A tryptophan sits at one end of a largely hydrophobic site on the target, an acyltransferase domain-containing protein from Streptomyces. The binder is a helical minibinder of 68 residues. All structures and outcomes here come from comparing computed models of the complex, and none is measured.

Target sequence: MAVKLLDDNGPFAQRLQECRQALQPFVDWDLFAVLRGEPGQPDFNRVDVVQPTLWAVMVSLAAQWHAAGIHPAAVIGHSQGEIAAATVSGALTLSDGARVVALRSQLIAHIAGNGGMTSVALPRHQAETIATDLGLDIAAVNSPASTVLSGPAHALDQLATWCEEHQTRFRRVPVDYASHSSHVET

Starting binder: SETILEKLQKILKALFEFVRKNAPSLDDEELFSKGYEFFKEEAKKNGLTFDNEELIESMVSFVMAIFR

Predicted starting complex, target first:
Amino acid sequence: MAVKLLDDNGPFAQRLQECRQALQPFVDWDLFAVLRGEPGQPDFNRVDVVQPTLWAVMVSLAAQWHAAGIHPAAVIGHSQGEIAAATVSGALTLSDGARVVALRSQLIAHIAGNGGMTSVALPRHQAETIATDLGLDIAAVNSPASTVLSGPAHALDQLATWCEEHQTRFRRVPVDYASHSSHVET
Amino acid sequence: SETILEKLQKILKALFEFVRKNAPSLDDEELFSKGYEFFKEEAKKNGLTFDNEELIESMVSFVMAIFR
């Protein structure tokens, strides 16, 4: 059953092939090769590989569930989940969803070498307001109540000051956060 | 011998059924927390480790959005 997934014409396989084609202009690796574990592909856990790969799988699962009569009541997500949710809802075309997830994950990988990240105990919409004010970006949404902001150290220092003034919990994230498992430091 | 795709499909199918069963009886915070732990255990059973906790949270949030 599971072995047929890439070779059948079902809703999952068809959407996954469409996602592969949509990603192709923005990545230098092959979605199917990564999913098969073929040699010569980048490490699946690399942030700019794993995030577009999970986007593609989630969008394809939604197509399969839709064909089975299961439809979302609302579209809510964070980080790559939000991009997948927006793609599934039709707020993003497949091509635009692929572009956003690929370029965003590539930016996260780049920033991890040249900037920092701070996790804040705020829902996405509140974090977006602060990010805009301070010149930071949303790097990830950890949960409905926790968001990761990224940017230069001086802007993250301003964020830390804002959080202290507003009694909002925050933690600096190690500079290599995007490239491996990170535990939020106290 | 199992591909990354096969592993991901097993994990996400299991998470989908977990969330489907529990969504009517749990609030969002409980469902997210239990879904997170369920996904982590299911990934481990299938030989995948997700080092980035935000990725686990993203997938749980996405599946929850289908039922909320």

The binder lays helices 1 and 3 across the site, from the target's Leu35 and Phe44, past Leu54 and Met58, to that tryptophan, Trp65. Each candidate makes substitutions in the best binder so far, the working design, and they carry forward only if predicted binding improves.

The first candidate is E54Q, at a helix 3 glutamate with no stable target contact. It leaves predicted affinity about as is. The glutamine only grazes the target's His78, so the charge seems dispensable here.

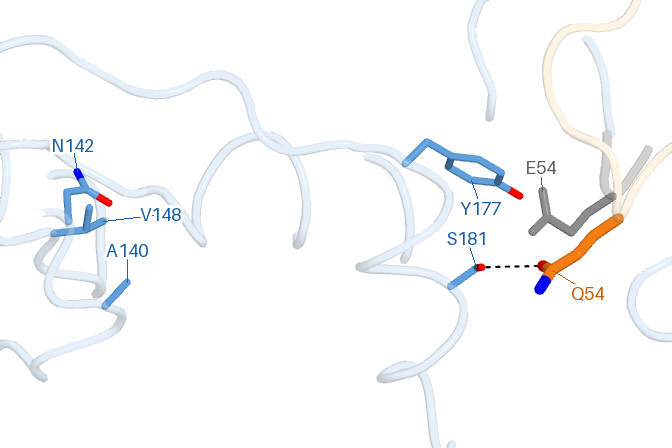
E54Q with target Ala140, Asn142 and Tyr177; in close-ups the old side chain is gray, the new one orange and target residues blue. These views use one predicted model apiece and draw its polar contacts as dashes; the text goes by what most predictions agree on, which may be fewer bonds.

In L8F+R68E, binder Leu8 starts against the target's Leu54, while the terminal Arg68 brushes target Ala73 and Ala74. The variant is predicted to bind far less strongly, and no reliable placement emerges. A phenyl ring may crowd the helix 1 face, though the charge reversal could also contribute.

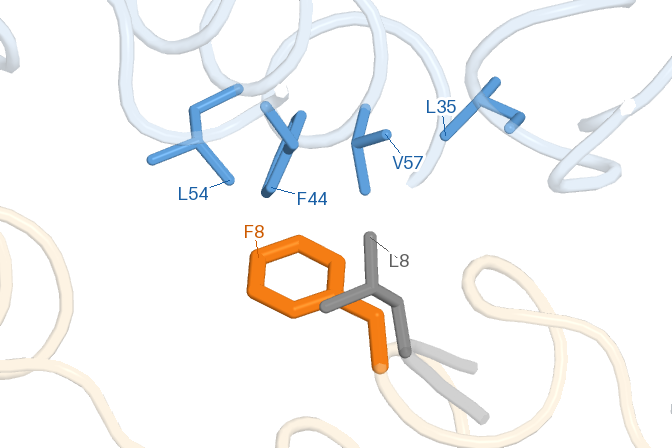
L8F with target Leu35, Phe44, Leu54 and Val57.

F62S replaces a helix 3 ring nestled among the target's Met58, Ala84, Ala85 and Val88. This candidate is expected to show far weaker binding. The model cannot dock it convincingly, plausibly because a small polar side chain suits this greasy pocket poorly.

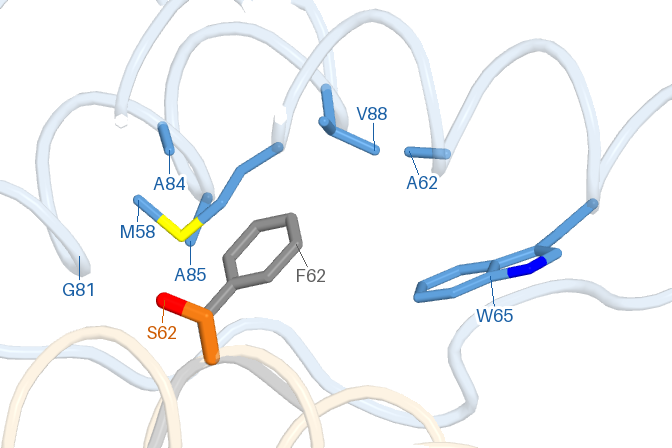
F62S laid onto the earlier design's pose, with target Met58, Ala84, Ala85 and Val88.

D51G removes a loop aspartate that just reaches the target's Ser182. Computed affinity hardly moves. Glycine makes no lasting contact, and the aspartate apparently adds little at this stage.

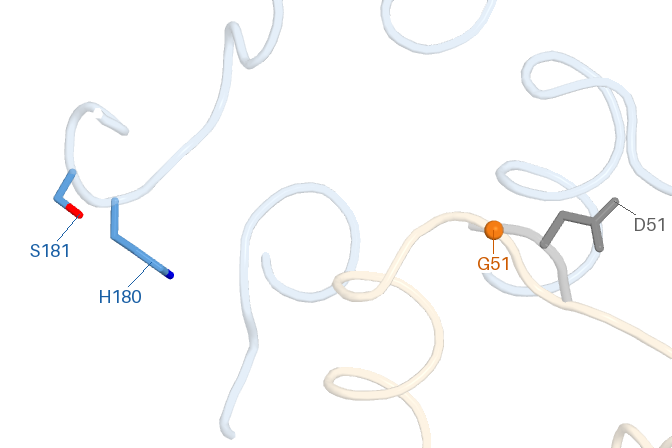
D51G with target His180 and Ser181.

K13N changes a helix 1 lysine that has no consistent partner. The variant is modelled to bind more strongly and becomes the working design. Asn13 lightly meets the target's Leu61, Gln64 and Trp65, while binder Leu8 gains target Val57 and binder Ala65 gains target Val75. A shorter, neutral side chain may let both helices settle closer.

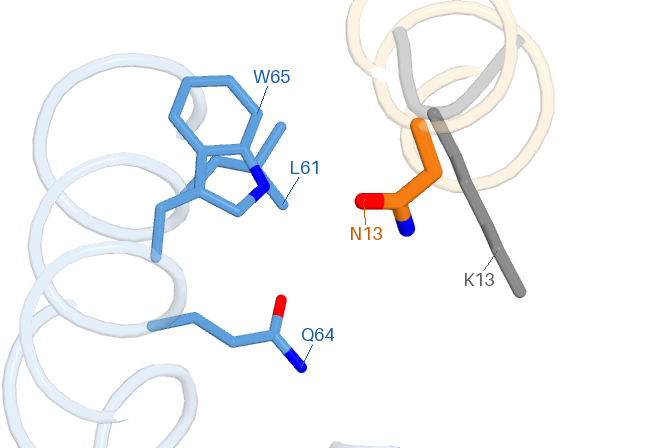
K13N with target Leu61, Gln64 and Trp65.

F50Y adds a hydroxyl to a loop phenylalanine now resting on the target's Leu54. Weaker binding is expected. The tyrosine lies against target Asn45 instead, suggesting that the hydroxyl draws the ring off the hydrophobic surface.

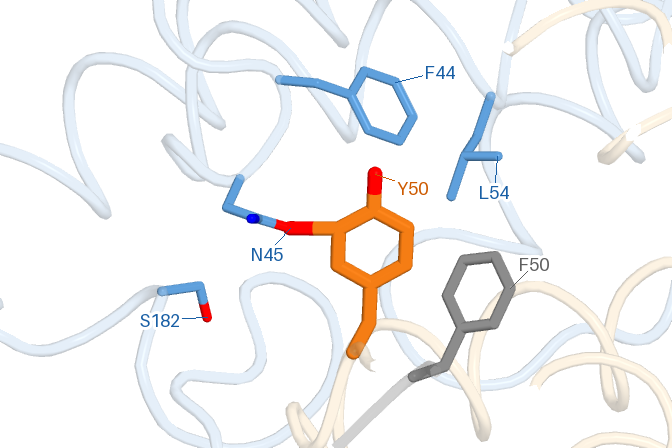
F50Y with target Phe44, Asn45 and Leu54.

Next comes E54Q+F62A. Binder Glu54 now hydrogen-bonds to target Ser79, and binder Phe62 fills the pocket beside target Met58. The pair leaves predicted affinity roughly unchanged. Gln54 lets go, Ala62 touches the target's Met58 and Glu82, and the binder shifts, bringing its Leu12 onto target Val57 and Met58. This repacking may offset the missing ring; the contrast with serine could reflect polarity or the accompanying Asn13 and Gln54.

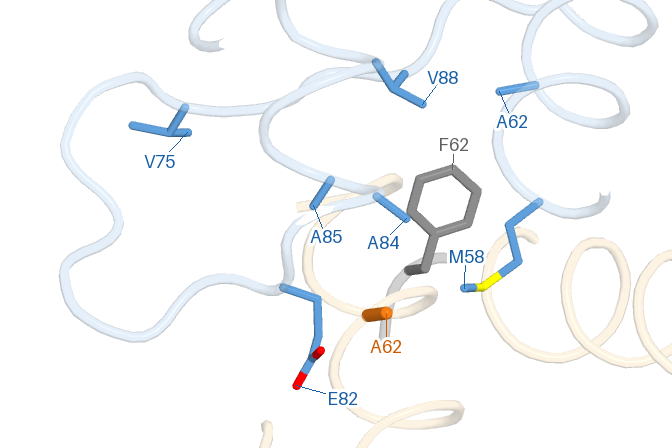
F62A with target Met58, Glu82, Ala85 and Val88.

E6F+R68T alters helix 1 Glu6, which lies against the target's Ala2 and Val3, and Arg68, which skims target Ala73. The variant is computed to bind about as strongly as the working design. Phe6 finds no steady partner and Thr68 still skims Ala73, so both positions look peripheral.

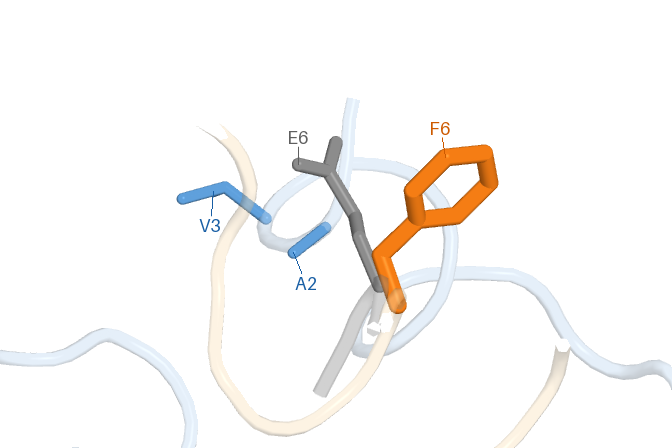
E6F with target Ala2 and Val3.

D51S+I66V changes the currently unengaged Asp51 and helix 3 Ile66, which sits against the target's Trp65 and Pro72. This candidate is expected to bind more weakly. Val66 keeps Trp65 but loses Pro72, and binder Ala65 leaves target Val75. Since glycine was tolerated at 51, the smaller valine is the likelier cause, though it is not tested alone.

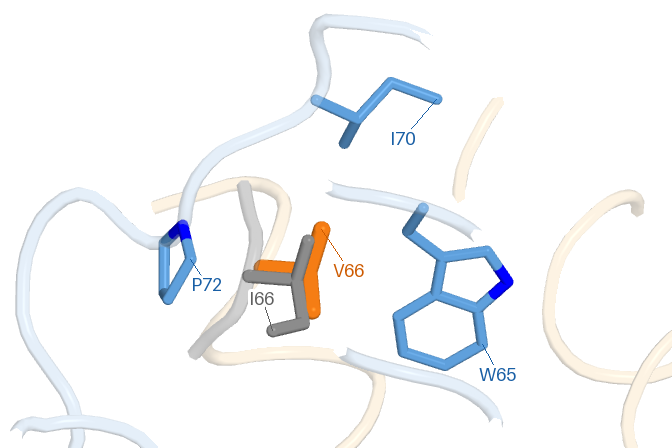
I66V with target Trp65, Ile70 and Pro72.

L5M replaces a helix 1 leucine that contacts the target's own Leu5, Phe12 and Leu35, with a backbone hydrogen bond to the last. The substitution weakens predicted affinity. The binder shifts, yet methionine keeps the same partners, so the contacts do not explain the loss.

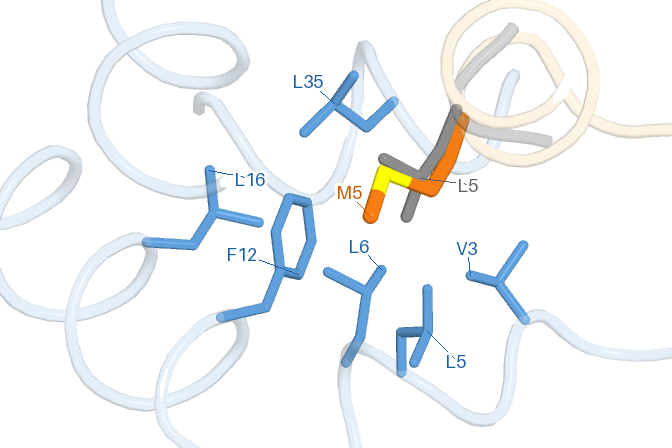
L5M with target Leu5, Phe12 and Leu35.

L5Y+L55A changes that leucine again, along with helix 3 Leu55, which leans on the target's Gln51, Leu54 and Gln80. Modelled binding is about as strong as before. Tyr5 trades target Phe12 for Leu6, and Ala55 makes only glancing contacts. The binder moves, its Leu8 and Leu12 losing some packing while loop residues 48 to 50 engage target Phe44 and Asn45, so gains and losses may cancel.

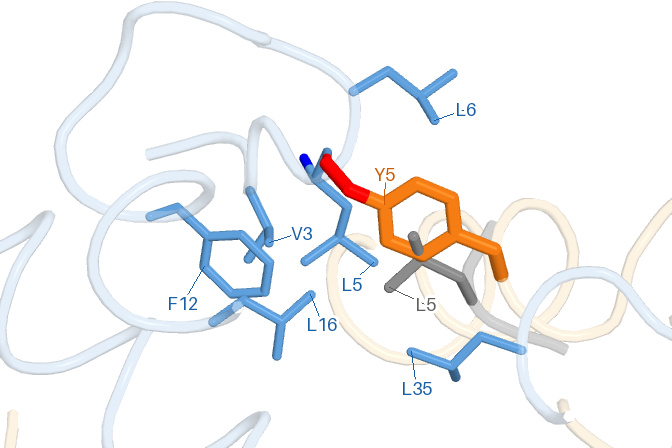
L5Y with target Leu5, Leu6, Phe12 and Leu35.

In F16L+S58G, helix 1 Phe16 starts on the target's Trp65 and Ile70, and helix 3 Ser58 grazes target His78, Gln80 and Gly81. Stronger binding is expected, and both substitutions are kept. Leu16 retains Trp65, Gly58 has the serine's light contacts, and binder Asn13 now hydrogen-bonds to Trp65. Less bulk may permit a closer fit, but neither change can be credited separately.

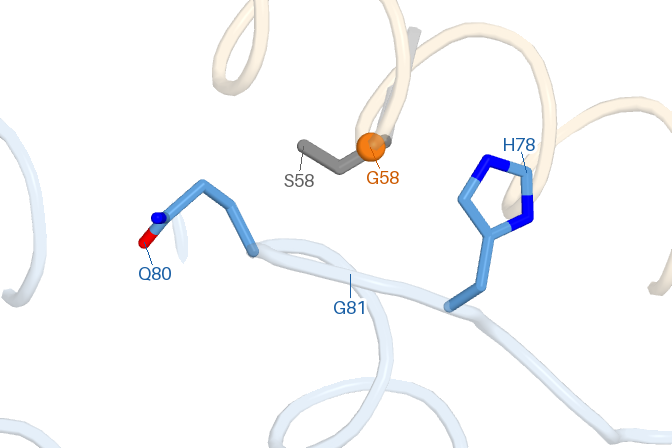
S58G with target His78, Gln80 and Gly81.

L8F+N13Y puts rings in place of Leu8, seated on the target's Leu54 and Val57, and Asn13, bonded to target Trp65. Predicted affinity falls steeply, with no dependable binding mode. Both candidates carrying Phe8 fare this way, which suggests crowding there, though losing the asparagine could matter too.

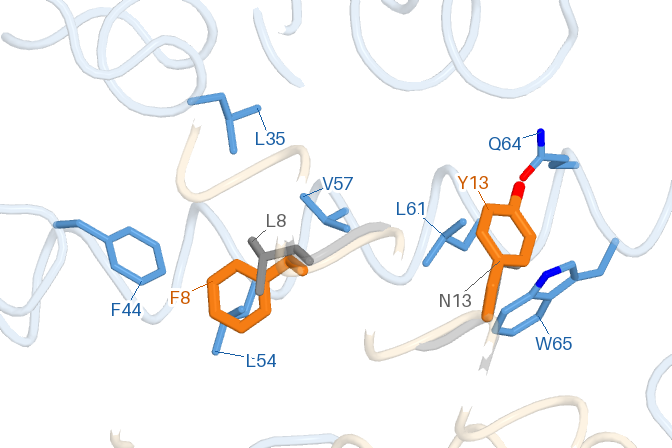
L8F+N13Y laid onto the earlier design's pose, with target Leu54, Val57 and Trp65.

L55E introduces a charge where leucine contacts the target's Val50, Gln51, Leu54 and Gln80. The variant is predicted to bind more strongly and is carried forward. Glu55 still lies against Val50 and Gln51, adding a hydrogen bond to Gln51 and a backbone-mediated one with Gln80. Binder Leu48, Thr49 and Phe50 also gain target Phe44, Asn45 and Val50, respectively. Glutamate probably suits this partly polar rim because its stem can pack while its tip accepts hydrogen bonds.

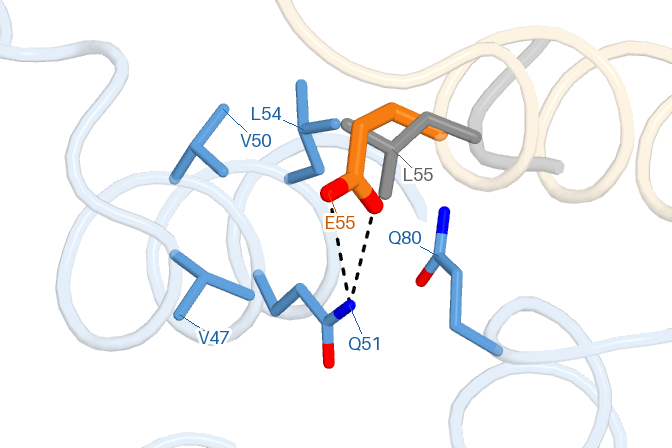
L55E with target Val50, Gln51, Leu54 and Gln80.

E6Y+E54D changes Glu6, resting on the target's Ala2, and Glu54, now only brushing target Gln51, Ser79 and Gln80. Binding is expected to be on par with the working design. Tyr6 holds no contact and Asp54 stays loosely by Ser79 and Gln80, consistent with neither position bearing much load.

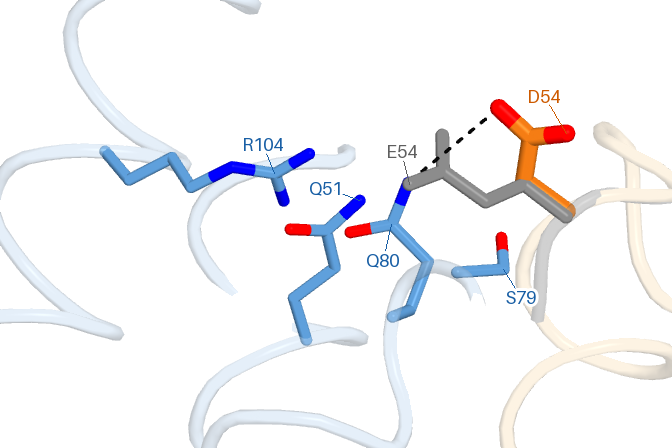
E54D, from E6Y+E54D, with target Gln51, Ser79, Gln80 and Arg104.

E54D alone shortens the same lightly engaged glutamate. It leaves computed affinity essentially as is. Asp54 packs against target Gln80 and hydrogen-bonds to it, but such a bond may do little more than replace one with water.

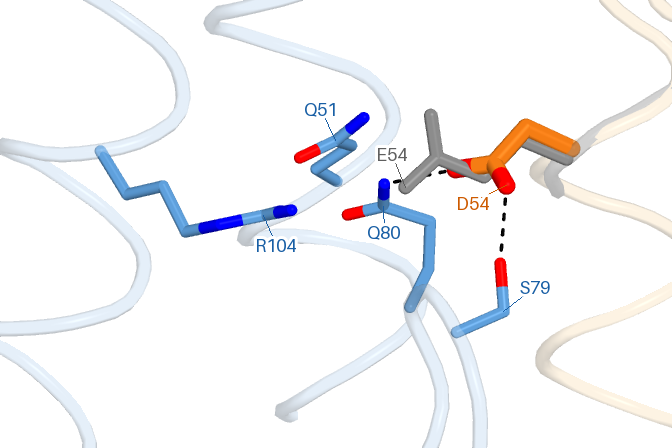
E54D with target Gln51, Ser79, Gln80 and Arg104.

F67V trims a phenylalanine at the end of helix 3 that makes no regular target contact. The variant is modelled to bind more strongly and is kept. Val67 just reaches target Ala73, and binder Ile66 gains a backbone-to-backbone hydrogen bond with that alanine, although Glu55 loses its bond with target Gln80. The smaller side chain may let the helix end approach more closely.

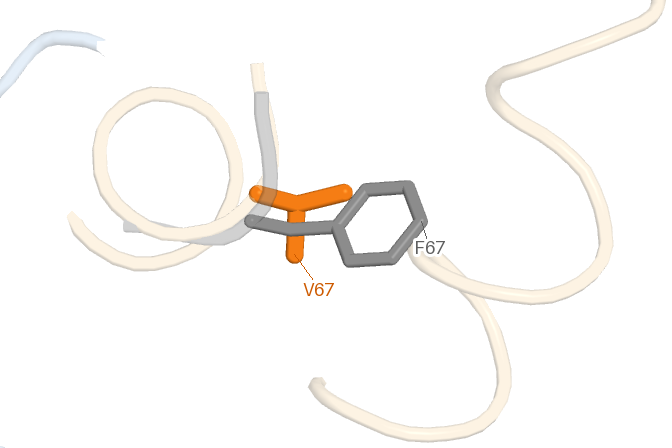
F67V, with no target residue near enough to be drawn.

The best design overall carries K13N+F16L+L55E+S58G+F67V. It is predicted to bind far better than the start, with a confidently modelled interface.

Final binder: SETILEKLQKILNALLEFVRKNAPSLDDEELFSKGYEFFKEEAKKNGLTFDNEEEIEGMVSFVMAIVR

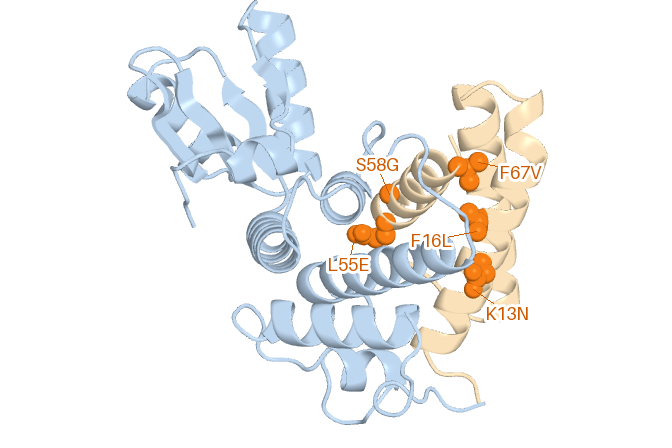
The final complex, with the target pale blue, the binder pale orange and side chains that differ from the start as orange spheres.

The predictions favor a hydrophobic core of well-matched size. Binder Ile4 and Leu5 hold target Leu35 through packing and backbone bonds, binder Leu8, Phe50 and Met59 cover target Leu54, and binder Leu12 meets target Leu61. Binder Phe62 fills the pocket by target Met58, though alanine is tolerated in one shifted arrangement, and binder Ile66 spans target Trp65 and Pro72.

Around that core they favor polar partners and modest bulk: Asn13 for the target's Trp65, Glu55 for its Gln51, Leu16 together with Gly58, and valine at 67. Binder positions 6 and 54 look permissive. The models argue against serine at 62, tyrosine at 50 and methionine at 5 and, from paired substitutions only, against phenylalanine at 8 and valine at 66.